The target was an HD/PDEase domain-containing protein from Bacillota.

Target sequence: MLPTREEALKLIRDGLLFNPGPWGKHCLTAAHCAEKIASACGDMDVEKAYILGLLHDIGRKFGVRHLGHVYDGYVYMKSLGYDEVAKICLTHSFNNHTIDEYIGKFDVIDEELTIIKTELAKTIYDEYDRLIQLCDCLAGAEGVLDIENRMNDVKKRYGFYPQDKWNSNMNLKQYFEGKMNKDIYLICEKDTFAPGDL

Starting minibinder sequence: MLFEIYYKKIIDYLEENKEEIEKNPNVVAGKVARLLILFMAKSSPEESKELIKEVFEKIPNEKLFKLLESFVDTFEELR

The predicted pose of the binder on its target:
Amino acid sequence: MLPTREEALKLIRDGLLFNPGPWGKHCLTAAHCAEKIASACGDMDVEKAYILGLLHDIGRKFGVRHLGHVYDGYVYMKSLGYDEVAKICLTHSFNNHTIDEYIGKFDVIDEELTIIKTELAKTIYDEYDRLIQLCDCLAGAEGVLDIENRMNDVKKRYGFYPQDKWNSNMNLKQYFEGKMNKDIYLICEKDTFAPGDL
Amino acid sequence: MLFEIYYKKIIDYLEENKEEIEKNPNVVAGKVARLLILFMAKSSPEESKELIKEVFEKIPNEKLFKLLESFVDTFEELR
């Protein structure tokens, strides 16, 4: 089950009341990229793509957590009955089905870590998982970013970026550009798009 | 049981963080909301309603109450 676009926007606005920050506009940008790419591909549900992009980081509502926001979003969306959103909250950080590629602190207790590993191992990625992984890597709080610049910024902040994750993100860009037969930055309107106020 | 474990975690957190409640009720709301959804994931709607009722009786701050009330209102099975 999926929320409507209006319900999803309310969830983000309410989340920002709990934890103000740039993550709200990042989510708007990811949603924008997801709907534009899905529309150009022609084989996906455009509204679903937007909603999944918008809510992928909803776990940030509950506080400043690194790996923990994945768990928090998963449980929150499951508790609302939004299983497809919960899947994206879980998978968007793990291009290669492994928590070993997570960039950030493992700030979860052992029970939470076990649940993340177990649920990730059960999951089969579809086009929406791949799409949101890519869009997360394109989305800044002020608009669409160059994918390599965004990954380099992360590398500077944390001191590393796993090569397999870097390669996966570049492969996702190439895959969707091939499906669209168009440049991703033109499709996502990189030069003109800016997220609105929430 | 699970009810009493989570009730104690929430109440102890509120009692130990009275200054933070006044300074940053939104941060406290996030911590309490997270504990509520962890309990709800392992419990019936009826047990969840009871825990929420008992927790809300102990909330000392109006802004914290309103944030948590709004959060709980998003769950149809708790209405």

All structures and outcomes described here were predicted by computation, not measured, and real binding may differ.

## Step 1: Position 77

The first mutation put serine in place of the binder's Glu77, a helix 4 residue that grazed target Ser79. With serine included, the binder was predicted to track the reference, the best design so far, closely. Ser77 made no lasting contact, suggesting that this position contributed little. The starting design remained the reference.

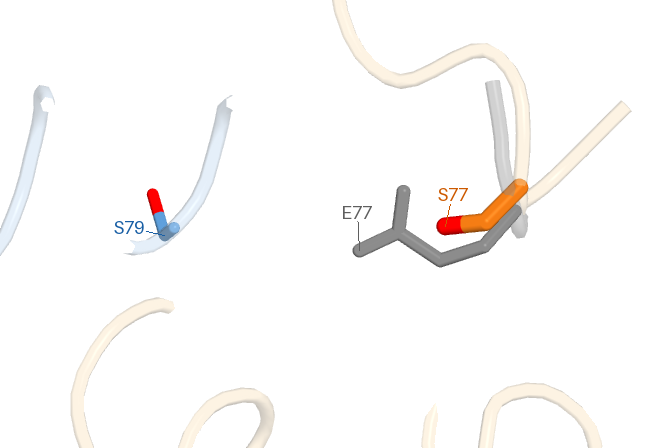
Serine (orange) in place of binder Glu77 (gray), with target Ser79 (blue). Here and below, any dashes link polar atoms that lie close in one sampled model; the description keeps to bonds found in a majority of the models.

## Step 2: Position 34

Glutamate went in place of the binder's Arg34, on helix 2. The arginine had packed against target Phe62 and Asp72 and formed salt bridges with Asp72 and Glu112, despite the like charge of nearby Arg65. Following this mutation, the modelled complex was far less stable, with no reliable binding pose. Glutamate probably turned attraction to the acidic pair into repulsion. Arg34 stayed.

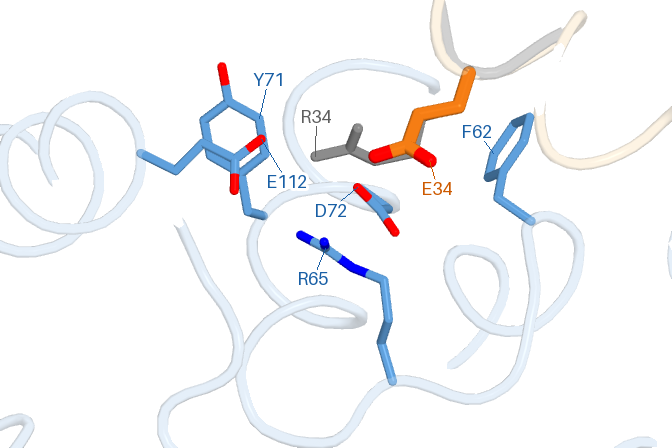
Glutamate in place of binder Arg34, overlaid on the reference pose, with target Phe62, Arg65, Asp72 and Glu112.

## Step 3: Positions 29 and 30

On binder helix 2, leucine went in place of Ala29, which rested on target Phe18, and valine in place of Gly30, which brushed target Phe18 and Phe62. The binder bearing both fell far short of the reference in the prediction and had no dependable placement. Added bulk may have held the helix off the aromatic rings, though neither mutation could be blamed alone. Both were dropped.

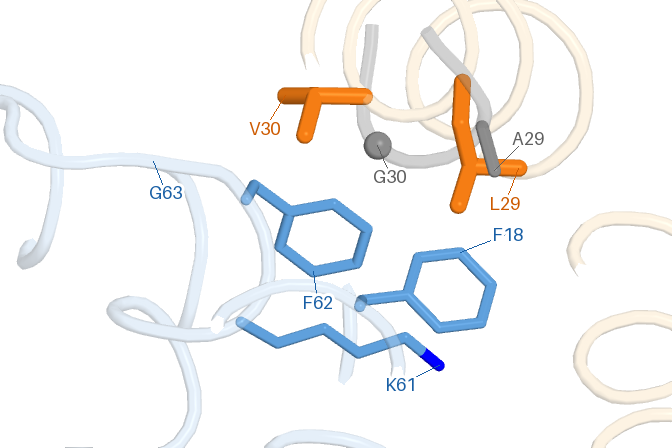
Leucine and valine in place of binder Ala29 and Gly30, with target Phe18, Lys61 and Phe62.

## Step 4: Position 30

Next came asparagine in place of the binder's Gly30, beside target Phe18 and Phe62. In simulations, this variant was predicted to bind far less favorably than the reference. Asn30 packed on both rings and hydrogen-bonded to the backbone of target Lys61. Helix 4 gained contacts too, but binder Asn26, Ala33 and Leu38 lost their packing. A side chain here probably disturbed the seating of helix 2, as valine may also have done, and glycine was retained.

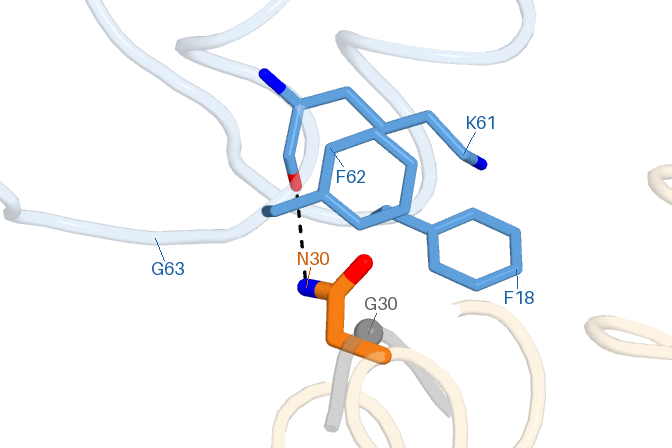
Asparagine in place of binder Gly30, with target Phe18, Lys61 and Phe62.

## Step 5: Positions 26 and 33

Tryptophan went in place of the binder's Asn26, and tyrosine in place of Ala33. Asn26 had packed on target Phe18 and hydrogen-bonded to its backbone, while Ala33 lay against target Phe62. The pair was predicted to disfavor complex formation strongly, and no convincing pose emerged. Either ring may have been too large, and the asparagine's hydrogen bond could also have mattered. Neither was kept.

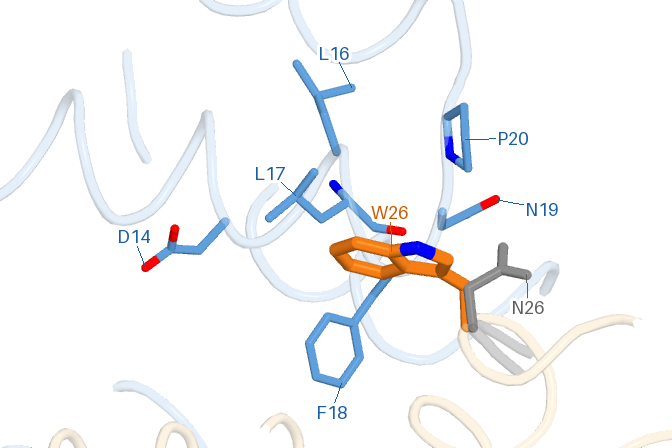
Tryptophan in place of binder Asn26, overlaid on the reference pose, with target Leu17, Phe18 and Pro20.

## Step 6: Positions 34 and 41

This step put lysine in place of the binder's Arg34, the partner of target Asp72 and Glu112, and phenylalanine in place of Ala41, which skimmed target Val75. With both included, the binder was expected to underperform the reference badly, and its position was uncertain. Lysine kept the charge but may have lacked arginine's reach and hydrogen-bonding geometry; alternatively, Phe41 may have crowded the interface. The reference stood.

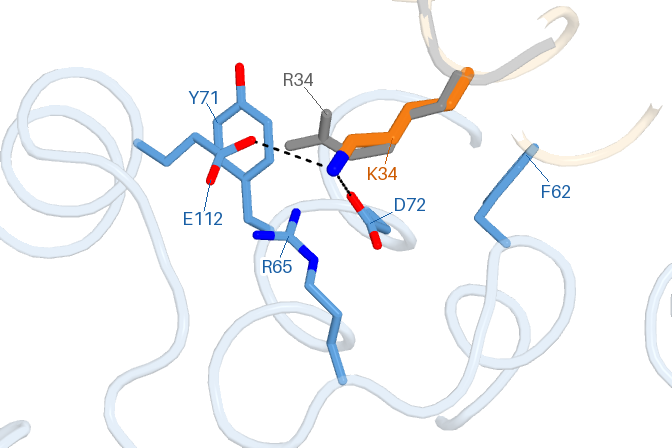
Lysine in place of binder Arg34, with target Phe62, Asp72 and Glu112.

## Step 7: Position 71

Leucine went in place of the binder's Phe71, whose ring projected from helix 4 against target Lys61, Phe62 and Tyr76. Afterwards, the predicted complex was much less stable and lacked a well-defined pose. Hydrophobicity alone seemed insufficient, perhaps because this site suited the size and flat shape of a phenyl ring. Phe71 stayed.

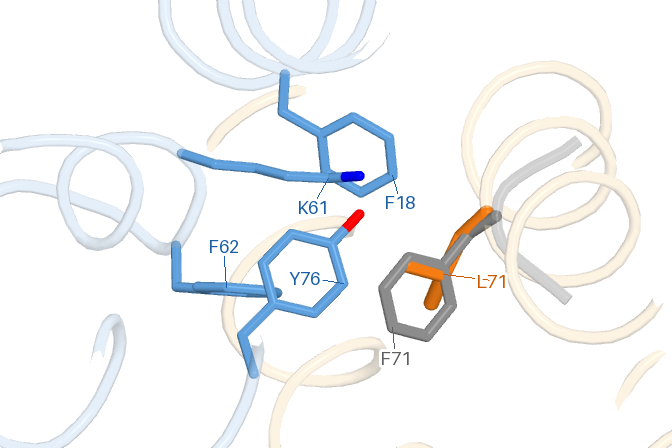
Leucine in place of binder Phe71, with target Phe18, Lys61, Phe62 and Tyr76.

## Step 8: Positions 38 and 71

Leucine in place of the binder's Phe71 was now paired with phenylalanine in place of Leu38, which had packed on target Tyr71. The binder bearing them was predicted to underperform the reference by a wide margin. Phe38 reached target Tyr71 and Val75, but Leu71 held only Tyr76, losing Lys61 and Phe62. Extra packing at position 38 apparently could not replace the missing ring, and both mutations were discarded.

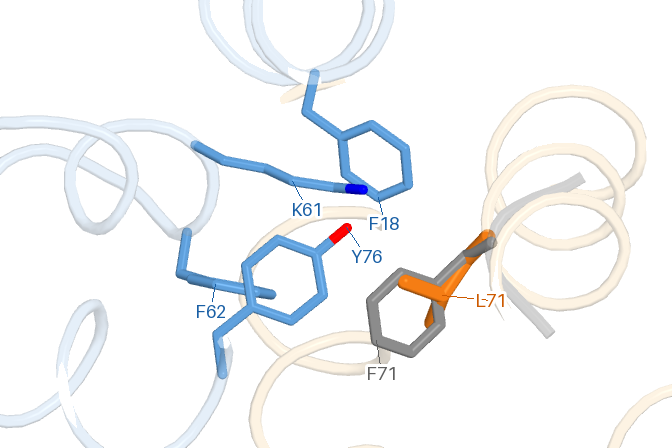
Leucine in place of binder Phe71, with target Lys61, Phe62 and Tyr76.

## Step 9: Positions 41 and 75

Phenylalanine went in place of the binder's Ala41, near target Val75, and valine in place of Phe75, which packed from helix 4 on target Tyr76, Ser79 and Leu80. In simulations, the variant's computed binding was much less favorable than that of the reference. Phe41 met target Val75, Lys78 and Ser79, while the binder's new valine touched only Leu80. Lost aromatic packing, crowding by Phe41, or both could have been responsible. Neither was carried forward.

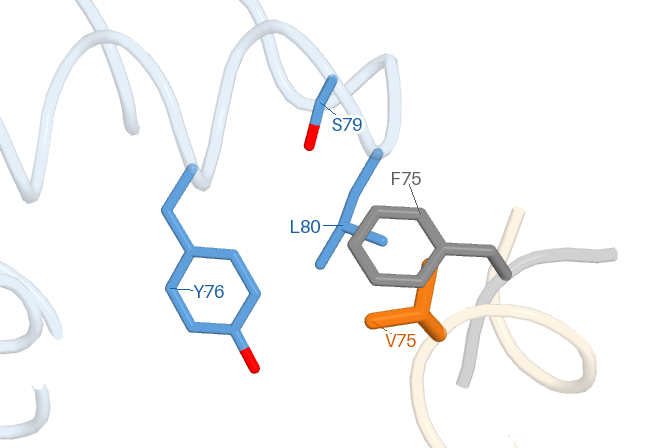
Valine in place of binder Phe75, with target Tyr76, Ser79 and Leu80.

## Step 10: Position 75

Tyrosine went in place of the binder's Phe75, the ring against target Tyr76, Ser79 and Leu80. This mutation was predicted to favor complex formation, and the variant became the reference. Tyr75 preserved the packing and added hydrogen bonds to target Ser79, including its backbone. Elsewhere, the binder gained contacts with target Asp14 and Leu17, while its Leu38 left target Tyr71 and its Phe71 left Phe62. The benefit probably came from giving a well-placed ring a hydroxyl beside a polar partner.

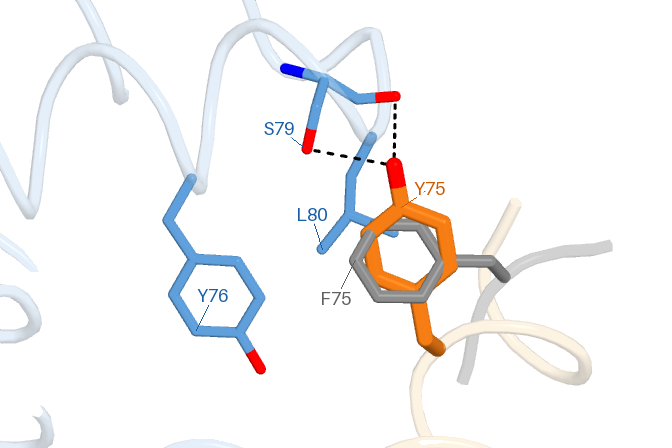
Tyrosine in place of binder Phe75, with target Tyr76, Ser79 and Leu80.

## Step 11: Position 78

The next mutation was isoleucine in place of the binder's Leu78, which packed from helix 4 on target Glu7 and Leu11. With isoleucine included, the binder was expected to perform far worse than the reference. Ile78 kept target Leu11 and traded Glu7 for Leu80 and Tyr82. The site seemed sensitive to shape, since isoleucine branches closer to the backbone and is less suited to helices. Leu78 stayed.

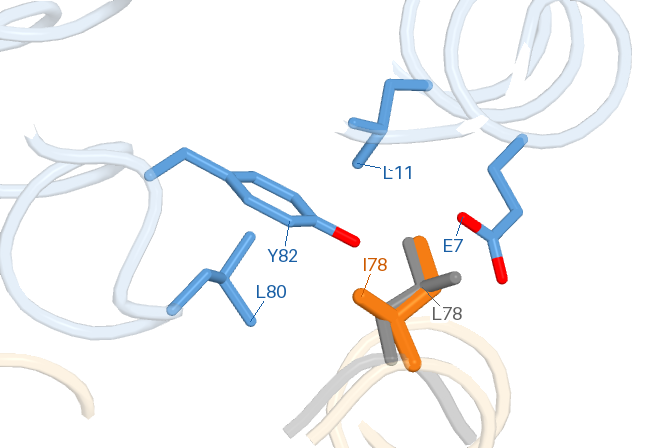
Isoleucine in place of binder Leu78, with target Glu7, Leu11, Leu80 and Tyr82.

## Step 12: Positions 37 and 69

Valine went in place of the binder's Ile37, which packed from helix 2 on target Phe62, Val75 and Tyr76. Glutamine went in place of Glu69, a helix 4 residue with no lasting target contact. Following these mutations, the modelled complex was about equally stable. Val37 kept the same partners, Gln69 stayed unengaged, and binder Leu38 settled on target Tyr71 and Val75. Valine appeared large enough for the patch, but the reference was unchanged.

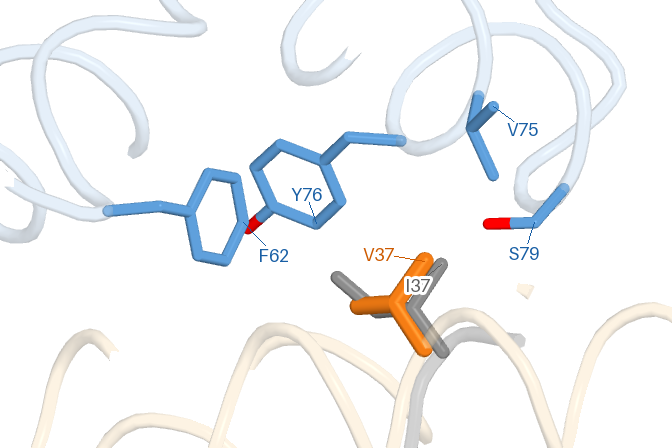
Valine in place of binder Ile37, with target Phe62, Val75 and Tyr76.

## Step 13: Positions 67 and 71

On binder helix 4, phenylalanine went in place of Leu67, which touched target Leu17 and Phe18. Tyrosine went in place of Phe71, by now against target Phe18, Lys61 and Tyr76. The binder bearing both was predicted to trail the reference severely, with no trustworthy pose. Phe67 may have been too bulky, or the new hydroxyl may have been buried without a partner. Both were set aside.

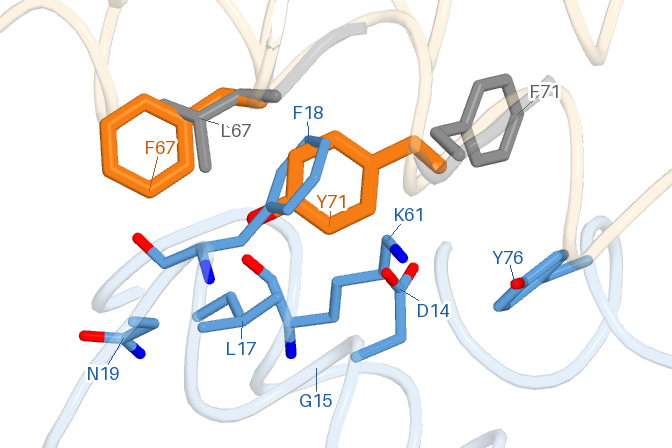
Phenylalanine and tyrosine in place of binder Leu67 and Phe71, overlaid on the reference pose, with target Leu17, Phe18, Lys61 and Tyr76.

## Step 14: Positions 37 and 40

Valine in place of the binder's Ile37, against target Phe62, Val75 and Tyr76, was combined with alanine in place of Met40, a helix 2 residue without steady target contact. In simulations, this variant was predicted to bind more favorably than the reference, which it then replaced.

Val37 kept its partners, and Ala40 stayed clear of the target. Binder Leu38 packed on target Tyr71 and Val75, and binder Lys42 formed a salt bridge with Glu111, while contacts with target Asp14 and Leu17 were lost. Valine had brought no gain in step 12, so Ala40 or the combination probably mattered, perhaps by letting helix 2 settle differently. The contacts alone did not establish why.

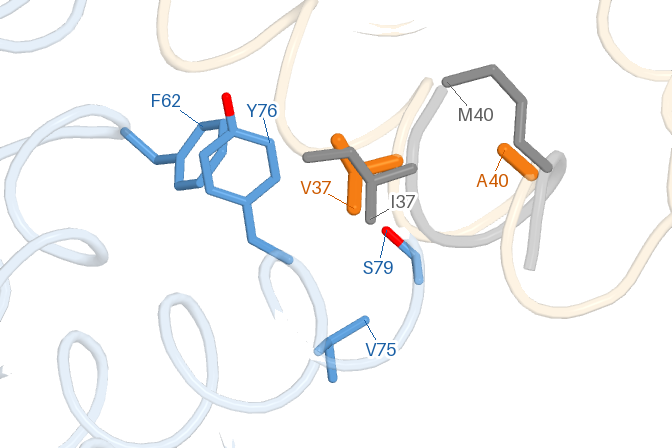
Valine and alanine in place of binder Ile37 and Met40, with target Phe62, Val75 and Tyr76.

## Step 15: Positions 33 and 38

Serine went in place of the binder's Ala33, against target Phe62, and isoleucine in place of Leu38, against target Tyr71 and Val75. Together they were predicted to leave complex formation essentially unaffected. Ser33 still met Phe62, and Ile38 kept Tyr71 but lost Val75. Both positions seemed to tolerate residues of similar size, although neither mutation was adopted.

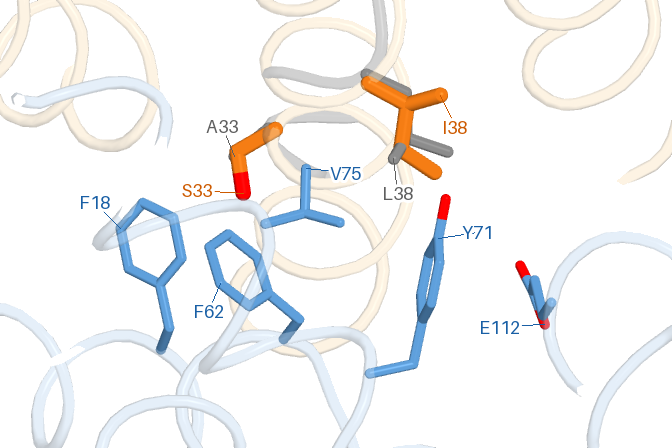
Serine and isoleucine in place of binder Ala33 and Leu38, with target Phe62, Tyr71 and Val75.

## Step 16: Position 78

Aspartate went in place of the binder's Leu78, which lay on target Glu7 and Leu11. With it included, the binder was expected to fall far below the reference. Asp78 only grazed target Leu80, and binder Thr74 lost its packing on target Lys10. Like isoleucine, aspartate probably failed to reproduce leucine's fit, and its charge may also have been repelled by Glu7. Leu78 was retained.

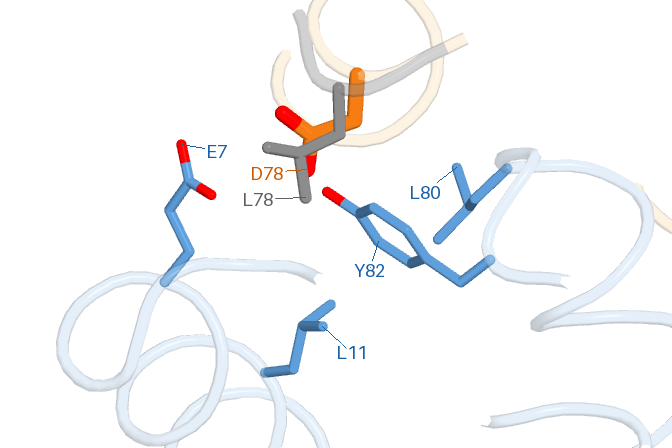
Aspartate in place of binder Leu78, with target Glu7, Leu11, Leu80 and Tyr82.

## The design and its interface

The best design came from step 14, carrying valine in place of Ile37, alanine in place of Met40 and tyrosine in place of Phe75. It was predicted to bind far better than the starting design, with a confidently modelled interface.

Final sequence: MLFEIYYKKIIDYLEENKEEIEKNPNVVAGKVARLLVLFAAKSSPEESKELIKEVFEKIPNEKLFKLLESFVDTYEELR

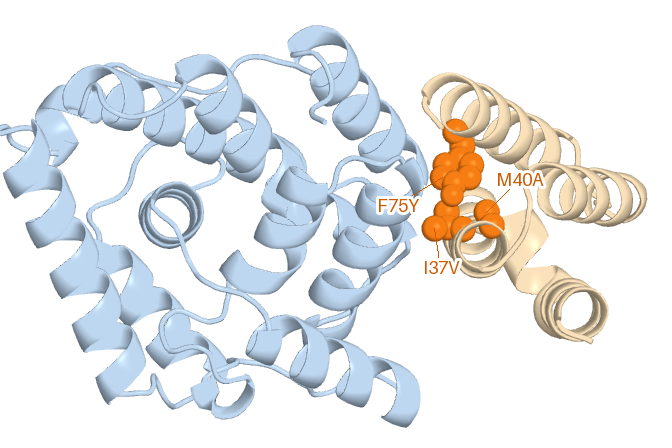
The final complex, with the target pale blue, the binder pale orange and side chains differing from the start as orange spheres.

On binder helix 2, the predictions favored Asn26 at the backbone of target Phe18 and small residues at 29, 30 and 33 against target Phe18 and Phe62, particularly glycine at 30. They favored Arg34 facing target Asp72 and Glu112, with Lys42 paired to Glu111. Medium aliphatic side chains at 37 and 38 suited target Phe62, Tyr71, Val75 and Tyr76, and Val37 did best alongside Ala40.

On helix 4, the predictions favored Leu67 and Phe71 around target Phe18, with that binder ring also reaching Lys61 and Tyr76. They favored a tyrosine at 75 that packed on target Tyr76 and Leu80 while hydrogen-bonding to Ser79, and leucine at 78 against target Glu7 and Leu11.

The mutations to avoid, by these predictions, were charge reversal at binder position 34, added bulk at 30, loss of the ring at 71, and isoleucine or aspartate at 78. Larger residues at 26, 29, 33, 41 and 67, lysine at 34, tyrosine at 71 and valine at 75 were also suspect, although each was tested only in combination.